# Designing a minibinder against a DUF4180 domain

A lone tyrosine, with its broad ring and polar tip, stands out in a mostly helical site on the target, a DUF4180 domain-containing protein from Gammaproteobacteria. The binder is a 63-residue helical miniprotein.

Target sequence: MAAIHREGSGLILGSHDEIAEVLSRSLSQSGIVLNERDLAPAFFDLSTRIAGELFQKIINYHSLLAIVVVDPARYGERFSELVHEHQDHSHIRFFKNQTDAELWLTAVT

Starting binder: MTREQRERRRLARRHRRQFRRAVRERGLPPHQIRAFRRFIRLLLDGIIDIDDAERIAREAGWS

The predicted pose of the binder on its target:
């Protein structure tokens, strides 16, 4: 069976240093699902540019990213706006649960 | 062909050699073979930053 939608096992994305690892896993697994446990507080602070740089490279490298966040409002209005802006995005989407994230990645792969 | 295109072709040949070695030594599943082919296409097309390419291949276990 093709295993194309892997969690970032052992990965904590909390600085720009981890972006290449996320990209590598996304490329090698035909997309990646990141859960809240894979994300440090700095990811949710959009002023750090971590999310922005990751998203730009996911798009440029023609890769796929699903992020599972149960309640985006917990991380502030700006993060909620980011989630809304990616509602129908072709490369990057947010989901409330792992199952929907994996279904999307399978459908677009 | 530009200098950058020549450099990317050289890097692609090196990564292909390294990937073949990884396949021989560890065996890699078909989805990683497909991912590597896509990586090479993106590298040759100028889409993947050259600086990122080495890190991506290392993190993926292709080198």
């Amino acid at each position: 069976m093709a295993a194309i939608h892997r969690e970032g096992s052992g990965l904590i994305l909390g600085s720009h240093d981890e972006i290449a690892e996320v990209l590598s896993r996304s490329l090698s697994q035909s997309g990646i699902v990141l859960n809240e446990r894979d994300l440090a507080p700095a990811f949710f602070d959009l002023s750090t540019r971590i999310a922005g740089e990751l998203f730009q490279k996911i798009i440029n490298y023609h890769s796929l990213l699903a992020i599972v966040v149960v309640d985006p409002a917990r991380y502030g209005e700006r993060f909620s706006e980011l989630v809304h802006e990616h509602q129908d995005h072709s490369h990057i989407r947010f989901f409330k649960n792992q199952t929907d994230a994996e279904l999307w990645l399978t459908a677009v792969t | 062909m530009t200098r950058e295109q020549r450099e990317r072709r050289r890097l692609a040949r090196r990564h292909r050699r390294q990937f073949r070695r990884a396949v021989r030594e560890r065996g890699l599943p078909p989805h990683q073979i497909r991912a590597f082919r896509r990586f090479i296409r993106l590298l040759l097309d100028g889409i993947i930053d050259i600086d990122d390419a080495e890190r991506i291949a290392r993190e993926a276990g292709w080198s």

Every structure and binding effect described here is computed, not measured in a laboratory. Each mutant is made from the baseline, the best design so far, and compared with it.

## Mutant 1

Q: The starting binder has no reliable modelled pose, so Arg55 in its helix 3 has no assignable contacts. What does p.Arg55Lys do?

A: Predicted affinity is far higher, and this mutant becomes the baseline. The binder now takes a defined position, with Lys55 against target Ala20. Since the charge is unchanged, arginine's broad guanidinium group may have been the obstacle, although this contact hardly explains so large a gain.

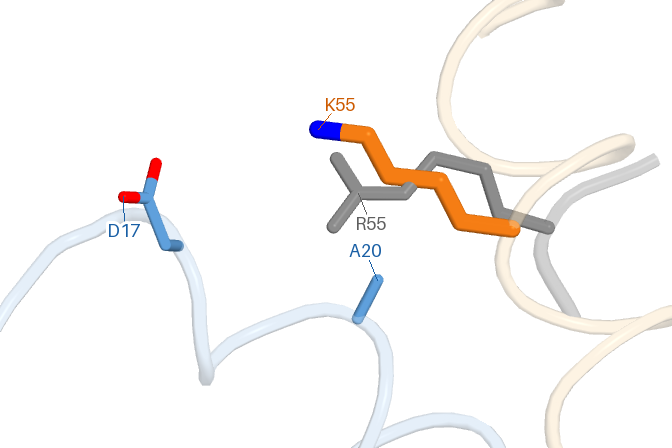
The p.Arg55Lys substitution, with the old side chain in gray, the new one in orange, and target Asp17 and Ala20 in blue. In every panel, a dashed line is a polar contact in that particular model; some don't hold up in repeat predictions, and the text doesn't count them.

## Mutant 2

Q: Binder Asp45, in helix 2, makes no lasting contact with the target. How does reversing its charge with p.Asp45Arg fare?

A: The calculation disfavors it, and Asp45 stays. Arg45 finds no steady partner either, though binder Ile47 now meets target Asn60 and binder Glu59 meets target Ser24. These contacts do not explain the decline.

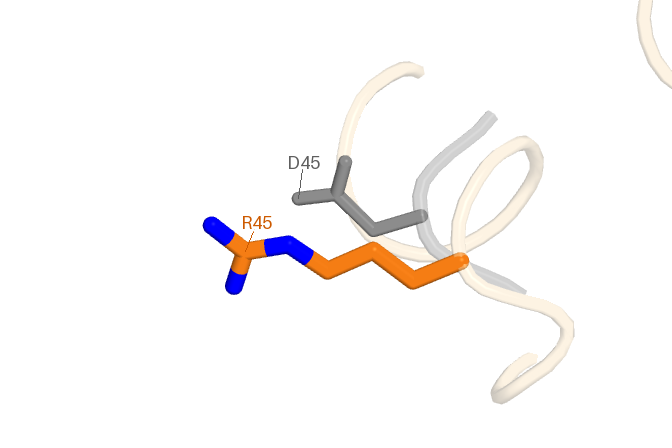
The p.Asp45Arg substitution, with no target residue near enough to be drawn.

## Mutant 3

Q: In binder helix 2, Ala35 rests on target Ser28, and Arg38 grazes target His62. What follows from p.Ala35Ser together with p.Arg38Met?

A: By the model, this mutant is far less likely to bind, and neither substitution is kept. No dependable pose remains. Added polarity at position 35, lost charge at position 38, or both could be responsible.

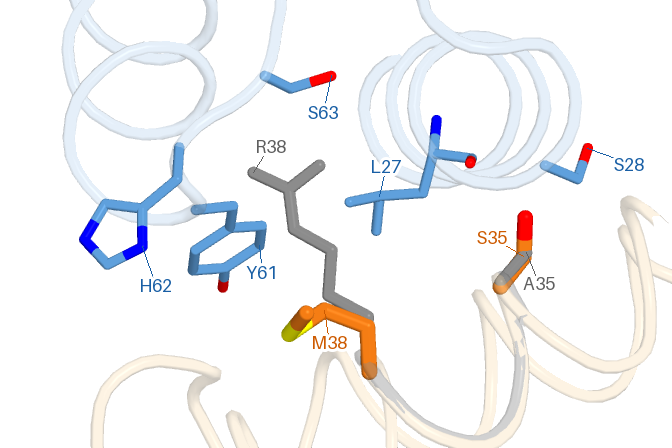
The p.Ala35Ser and p.Arg38Met mutant laid onto the baseline pose, near target Leu27, Ser28, Tyr61 and His62.

## Mutant 4

Q: The backbone of binder Ala60, in helix 3, hydrogen-bonds to target Ser24. What is the effect of p.Ala60Asn?

A: Predicted affinity is lower, so the baseline stands. Asn60 hydrogen-bonds to Ser24, and binder Ile47 reaches target Asn60. However, binder Ile56 loses its backbone bond to Ser24 and its packing against target Leu27. The larger side chain probably disturbs the seating of helix 3.

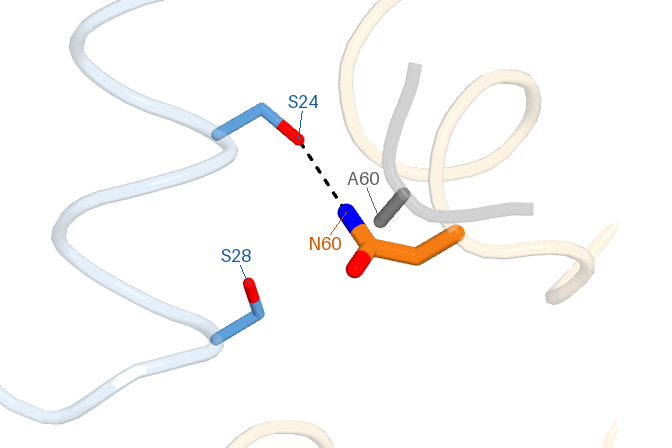
The p.Ala60Asn substitution beside target Ser24 and Ser28.

## Mutant 5

Q: Binder His31, in helix 2, only brushes target Ser28 and Gln29. How does p.His31Gln compare?

A: Predicted affinity is about the same, and His31 is retained. Gln31 skims those residues and target Ser30. Such a glancing contact seems to make little distinction between these polar side chains.

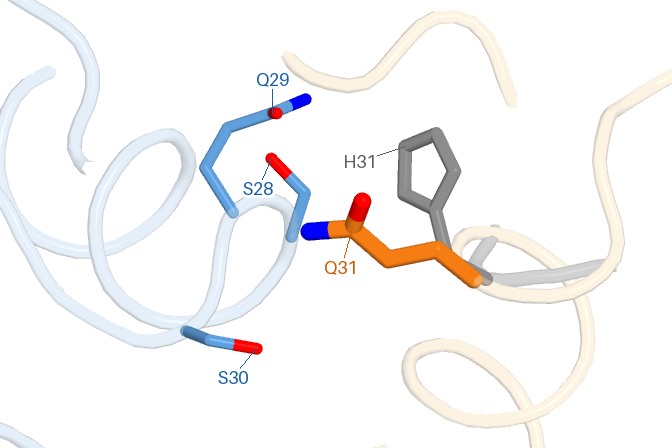
The p.His31Gln substitution with target Ser28, Gln29 and Ser30.

## Mutant 6

Q: Binder Asp52, in helix 3, forms a salt bridge with target Lys57 and a hydrogen bond with target Tyr61, lying against both. What happens with p.Asp52Glu?

A: It is strongly disfavored by the calculation and is dropped. The binder can no longer be placed with confidence. Glutamate keeps the charge but adds a methylene group, which suggests that these bonds depend on aspartate's shorter reach.

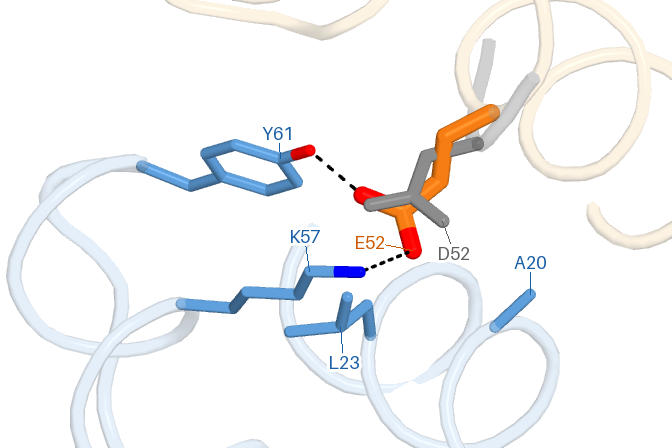
The p.Asp52Glu substitution among target Ala20, Leu23, Lys57 and Tyr61.

## Mutant 7

Q: Ile47, in the loop between binder helices 2 and 3, leans on target Tyr61. What does p.Ile47Arg bring?

A: The model makes binding less likely, and Ile47 remains. Arg47 lies against target Asn60 and His62, hydrogen-bonding to His62 and to the Asn60 backbone. These polar contacts apparently fail to repay the loss of nonpolar packing against the tyrosine.

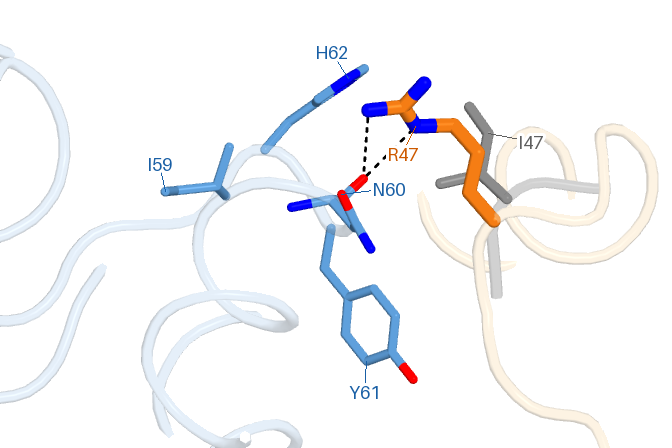
The p.Ile47Arg substitution near target Ile59, Asn60, Tyr61 and His62.

## Mutant 8

Q: Binder Glu59, in helix 3, sits against target Glu21, which is also negatively charged. How does p.Glu59Tyr fare?

A: The calculation favors it, and Tyr59 joins the baseline. The new side chain lies across target Ala20, Glu21 and Ser24. A neutral ring plausibly helps by removing charge repulsion while offering more surface for packing.

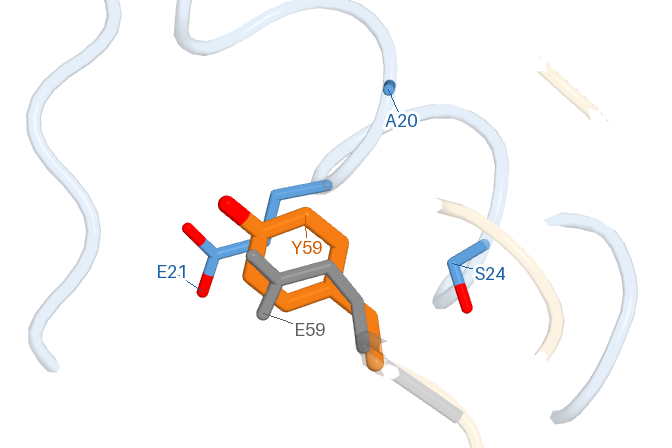
The p.Glu59Tyr substitution with target Ala20, Glu21 and Ser24.

## Mutant 9

Q: Binder loop residue Asp49 makes a salt bridge with target Lys57, and its backbone hydrogen-bonds to target Tyr61. What results from p.Asp49Gln?

A: By the model, binding is about equally likely, so Asp49 stays. Gln49 gives up the salt bridge but keeps the backbone bond. The charge may be dispensable because binder Asp52 also pairs with Lys57.

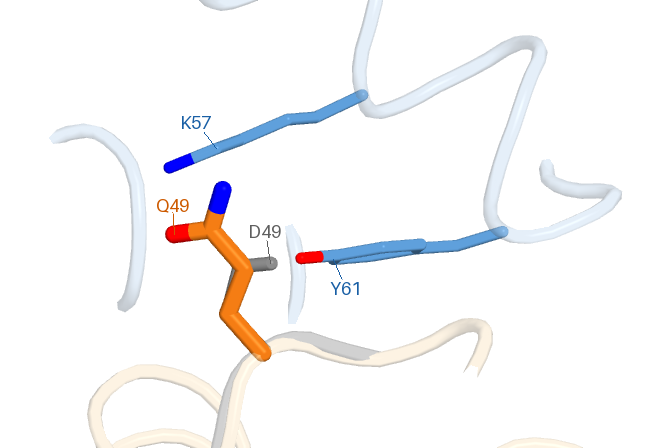
The p.Asp49Gln substitution beside target Lys57 and Tyr61.

## Mutant 10

Q: Leu42 in binder helix 2 contacts target Tyr61 and His62, while Ile48 in the binder loop also meets Tyr61. What do p.Leu42Glu and p.Ile48Phe do together?

A: Predicted affinity falls sharply, and both are discarded. The model finds no convincing arrangement of the complex. Burying a charge beside the tyrosine could be costly, as could crowding it with phenylalanine, but the effects cannot be separated.

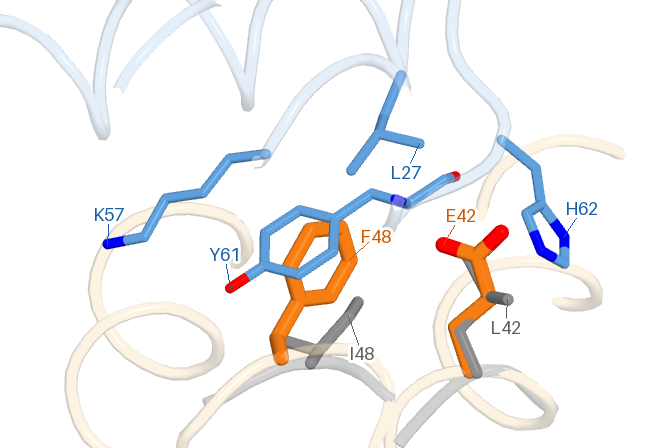
The p.Leu42Glu and p.Ile48Phe mutant laid onto the baseline pose, with target Leu27, Lys57, Tyr61 and His62.

## Mutant 11

Q: Binder Lys55 rests against target Ala20 from helix 3. What is the effect of p.Lys55Ile?

A: The calculation shows no clear preference, and Lys55 is kept. Ile55 still touches Ala20, although binder Tyr59 no longer does. Positive charge thus appears unnecessary here, and the earlier gain may owe more to removing arginine than to adding lysine.

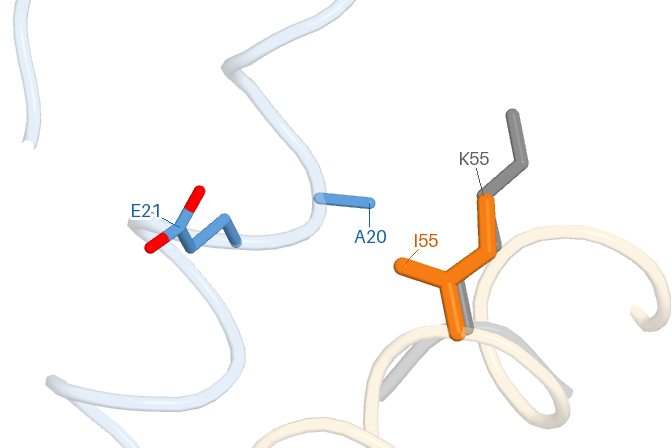
The p.Lys55Ile substitution near target Ala20 and Glu21.

## Mutant 12

Q: Binder Ile47 contacts target Tyr61 from the loop. How does p.Ile47Val, which shortens it by a carbon, compare?

A: Predicted affinity is essentially unchanged, and the baseline holds. Val47 preserves the contact with Tyr61. Taken with the arginine result, this suggests that a branched, nonpolar side chain matters more than its exact size.

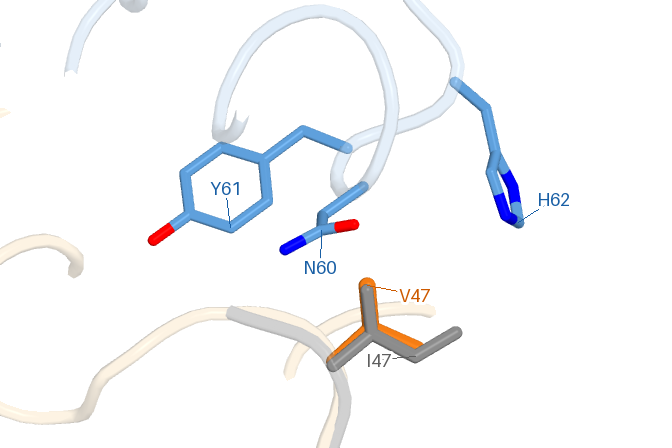
The p.Ile47Val substitution with target Asn60, Tyr61 and His62.

## Mutant 13

Q: Binder Ile56, in helix 3, touches target Leu23, Ser24, Leu27 and Tyr61, and its backbone hydrogen-bonds to Ser24. What happens with p.Ile56Tyr?

A: Binding becomes far less likely in the model, so Ile56 stays. The mutant has no well-defined pose. The space between the target's helices probably suits a compact aliphatic group and cannot take a long, rigid ring with a polar tip.

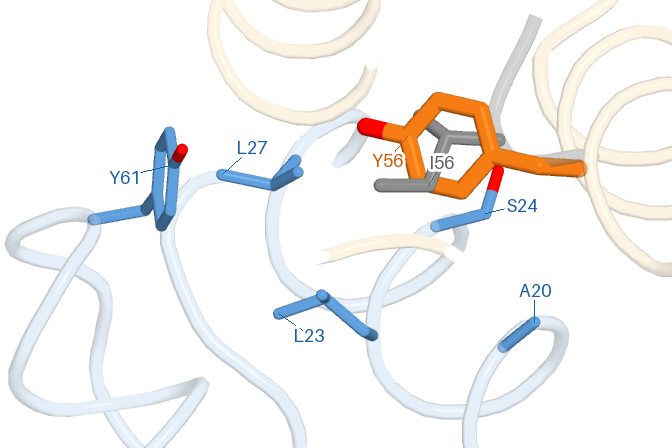
The p.Ile56Tyr substitution among target Ala20, Leu23, Ser24, Leu27 and Tyr61.

## Mutant 14

Q: Ala35 in binder helix 2 meets target Ser28, and Ala60 in binder helix 3 bonds through its backbone to target Ser24. What comes of p.Ala35Trp with p.Ala60Leu?

A: The pair is disfavored by the calculation and left behind. Trp35 contacts target Leu27 and hydrogen-bonds to the target backbone at Tyr61, while Leu60 lies against Leu27 and Ser28. Binder His31 gains packing against Ser28 and hydrogen bonds to the backbones of Leu27 and Ser28.

In exchange, binder Arg38 loses a hydrogen bond to the backbone of target His62, and binder Ile47 and Ile56 part from target Tyr61 and Leu23, respectively. Added bulk may shift the binder, though neither substitution can be blamed alone.

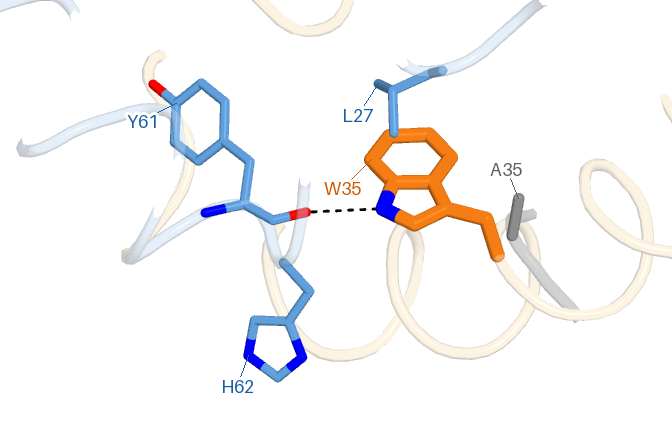
The p.Ala35Trp substitution, with the old binder laid onto the new pose, near target Leu27, Tyr61 and His62.

## Mutant 15

Q: From helix 3, binder Asp52 pairs with the charge of target Lys57 and both touches and hydrogen-bonds to target Tyr61. What does p.Asp52Tyr do?

A: Predicted affinity is far lower, and Asp52 is retained. Tyr52 lies against target Ile19, Ala20, Leu23 and Lys57 and hydrogen-bonds to target Glu53. The salt bridge and the Tyr61 bond vanish, and binder Ile56 loses Leu23. As with glutamate, the likely cost is the loss of a precisely placed carboxylate.

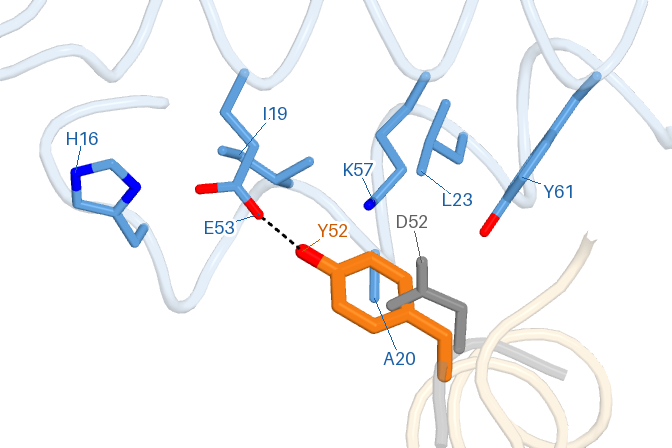
The p.Asp52Tyr substitution with target Ile19, Ala20, Leu23, Glu53, Lys57 and Tyr61.

## Mutant 16

Q: Leu42 in binder helix 2 touches target Tyr61 and His62, whereas Ala57 in binder helix 3 has no consistent target contact. How do p.Leu42Met and p.Ala57Val fare together?

A: This mutant is more likely to bind, by the model, and becomes the baseline. Met42 keeps Tyr61 but not His62, and Val57 has no steady target partner. Binder Ile56 loses target Leu23, and binder Tyr59 loses target Ala20, so the contacts do not explain the gain. Flexible methionine may fit the ring better, or valine may firm up the binder's fold, but neither is tested alone.

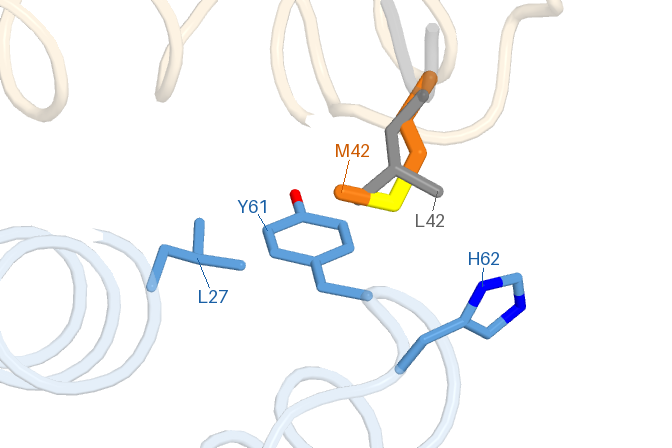
The p.Leu42Met substitution near target Leu27, Tyr61 and His62.

## What this target wants

The best design overall is mutant 16, which carries p.Arg55Lys, p.Glu59Tyr, p.Leu42Met and p.Ala57Val. Its predicted affinity is far higher than that of the starting binder, and its interface is modelled with confidence.

Final binder: MTREQRERRRLARRHRRQFRRAVRERGLPPHQIRAFRRFIRMLLDGIIDIDDAEKIVRYAGWS

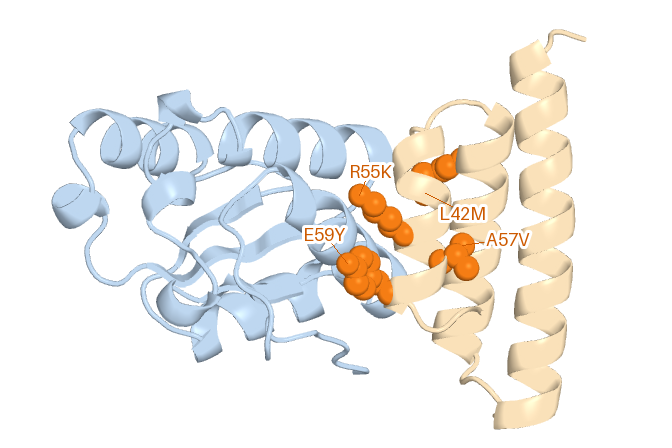
The whole final complex, with the target in pale blue, the binder in pale orange, and side chains that differ from the start as orange spheres.

The predictions favor a binder that surrounds target Tyr61 with nonpolar side chains: Met42, Ile48, and isoleucine or valine at position 47. Beside them, they favor aspartate at binder position 52, linking target Lys57 and Tyr61. Binder position 49 bonds to Tyr61 through its backbone and can do without its charge, while binder Arg38 bonds to the backbone of target His62.

Along binder helix 3, the calculation prefers lysine or isoleucine at 55 against target Ala20, isoleucine at 56 against target Ser24 and Leu27, and tyrosine over glutamate at 59 beside target Glu21. Small alanines remain the best-supported choices at binder positions 35 and 60, facing target Ser28 and Ser24. Binder Trp62 also rests on Ser28 but is untested.

The predictions advise against arginine at binder positions 45, 47 and 55, a longer or aromatic residue at 52, and tyrosine at 56. Extra contacts are generally disfavored when they come at the expense of the existing fit around target Tyr61 and Ser24.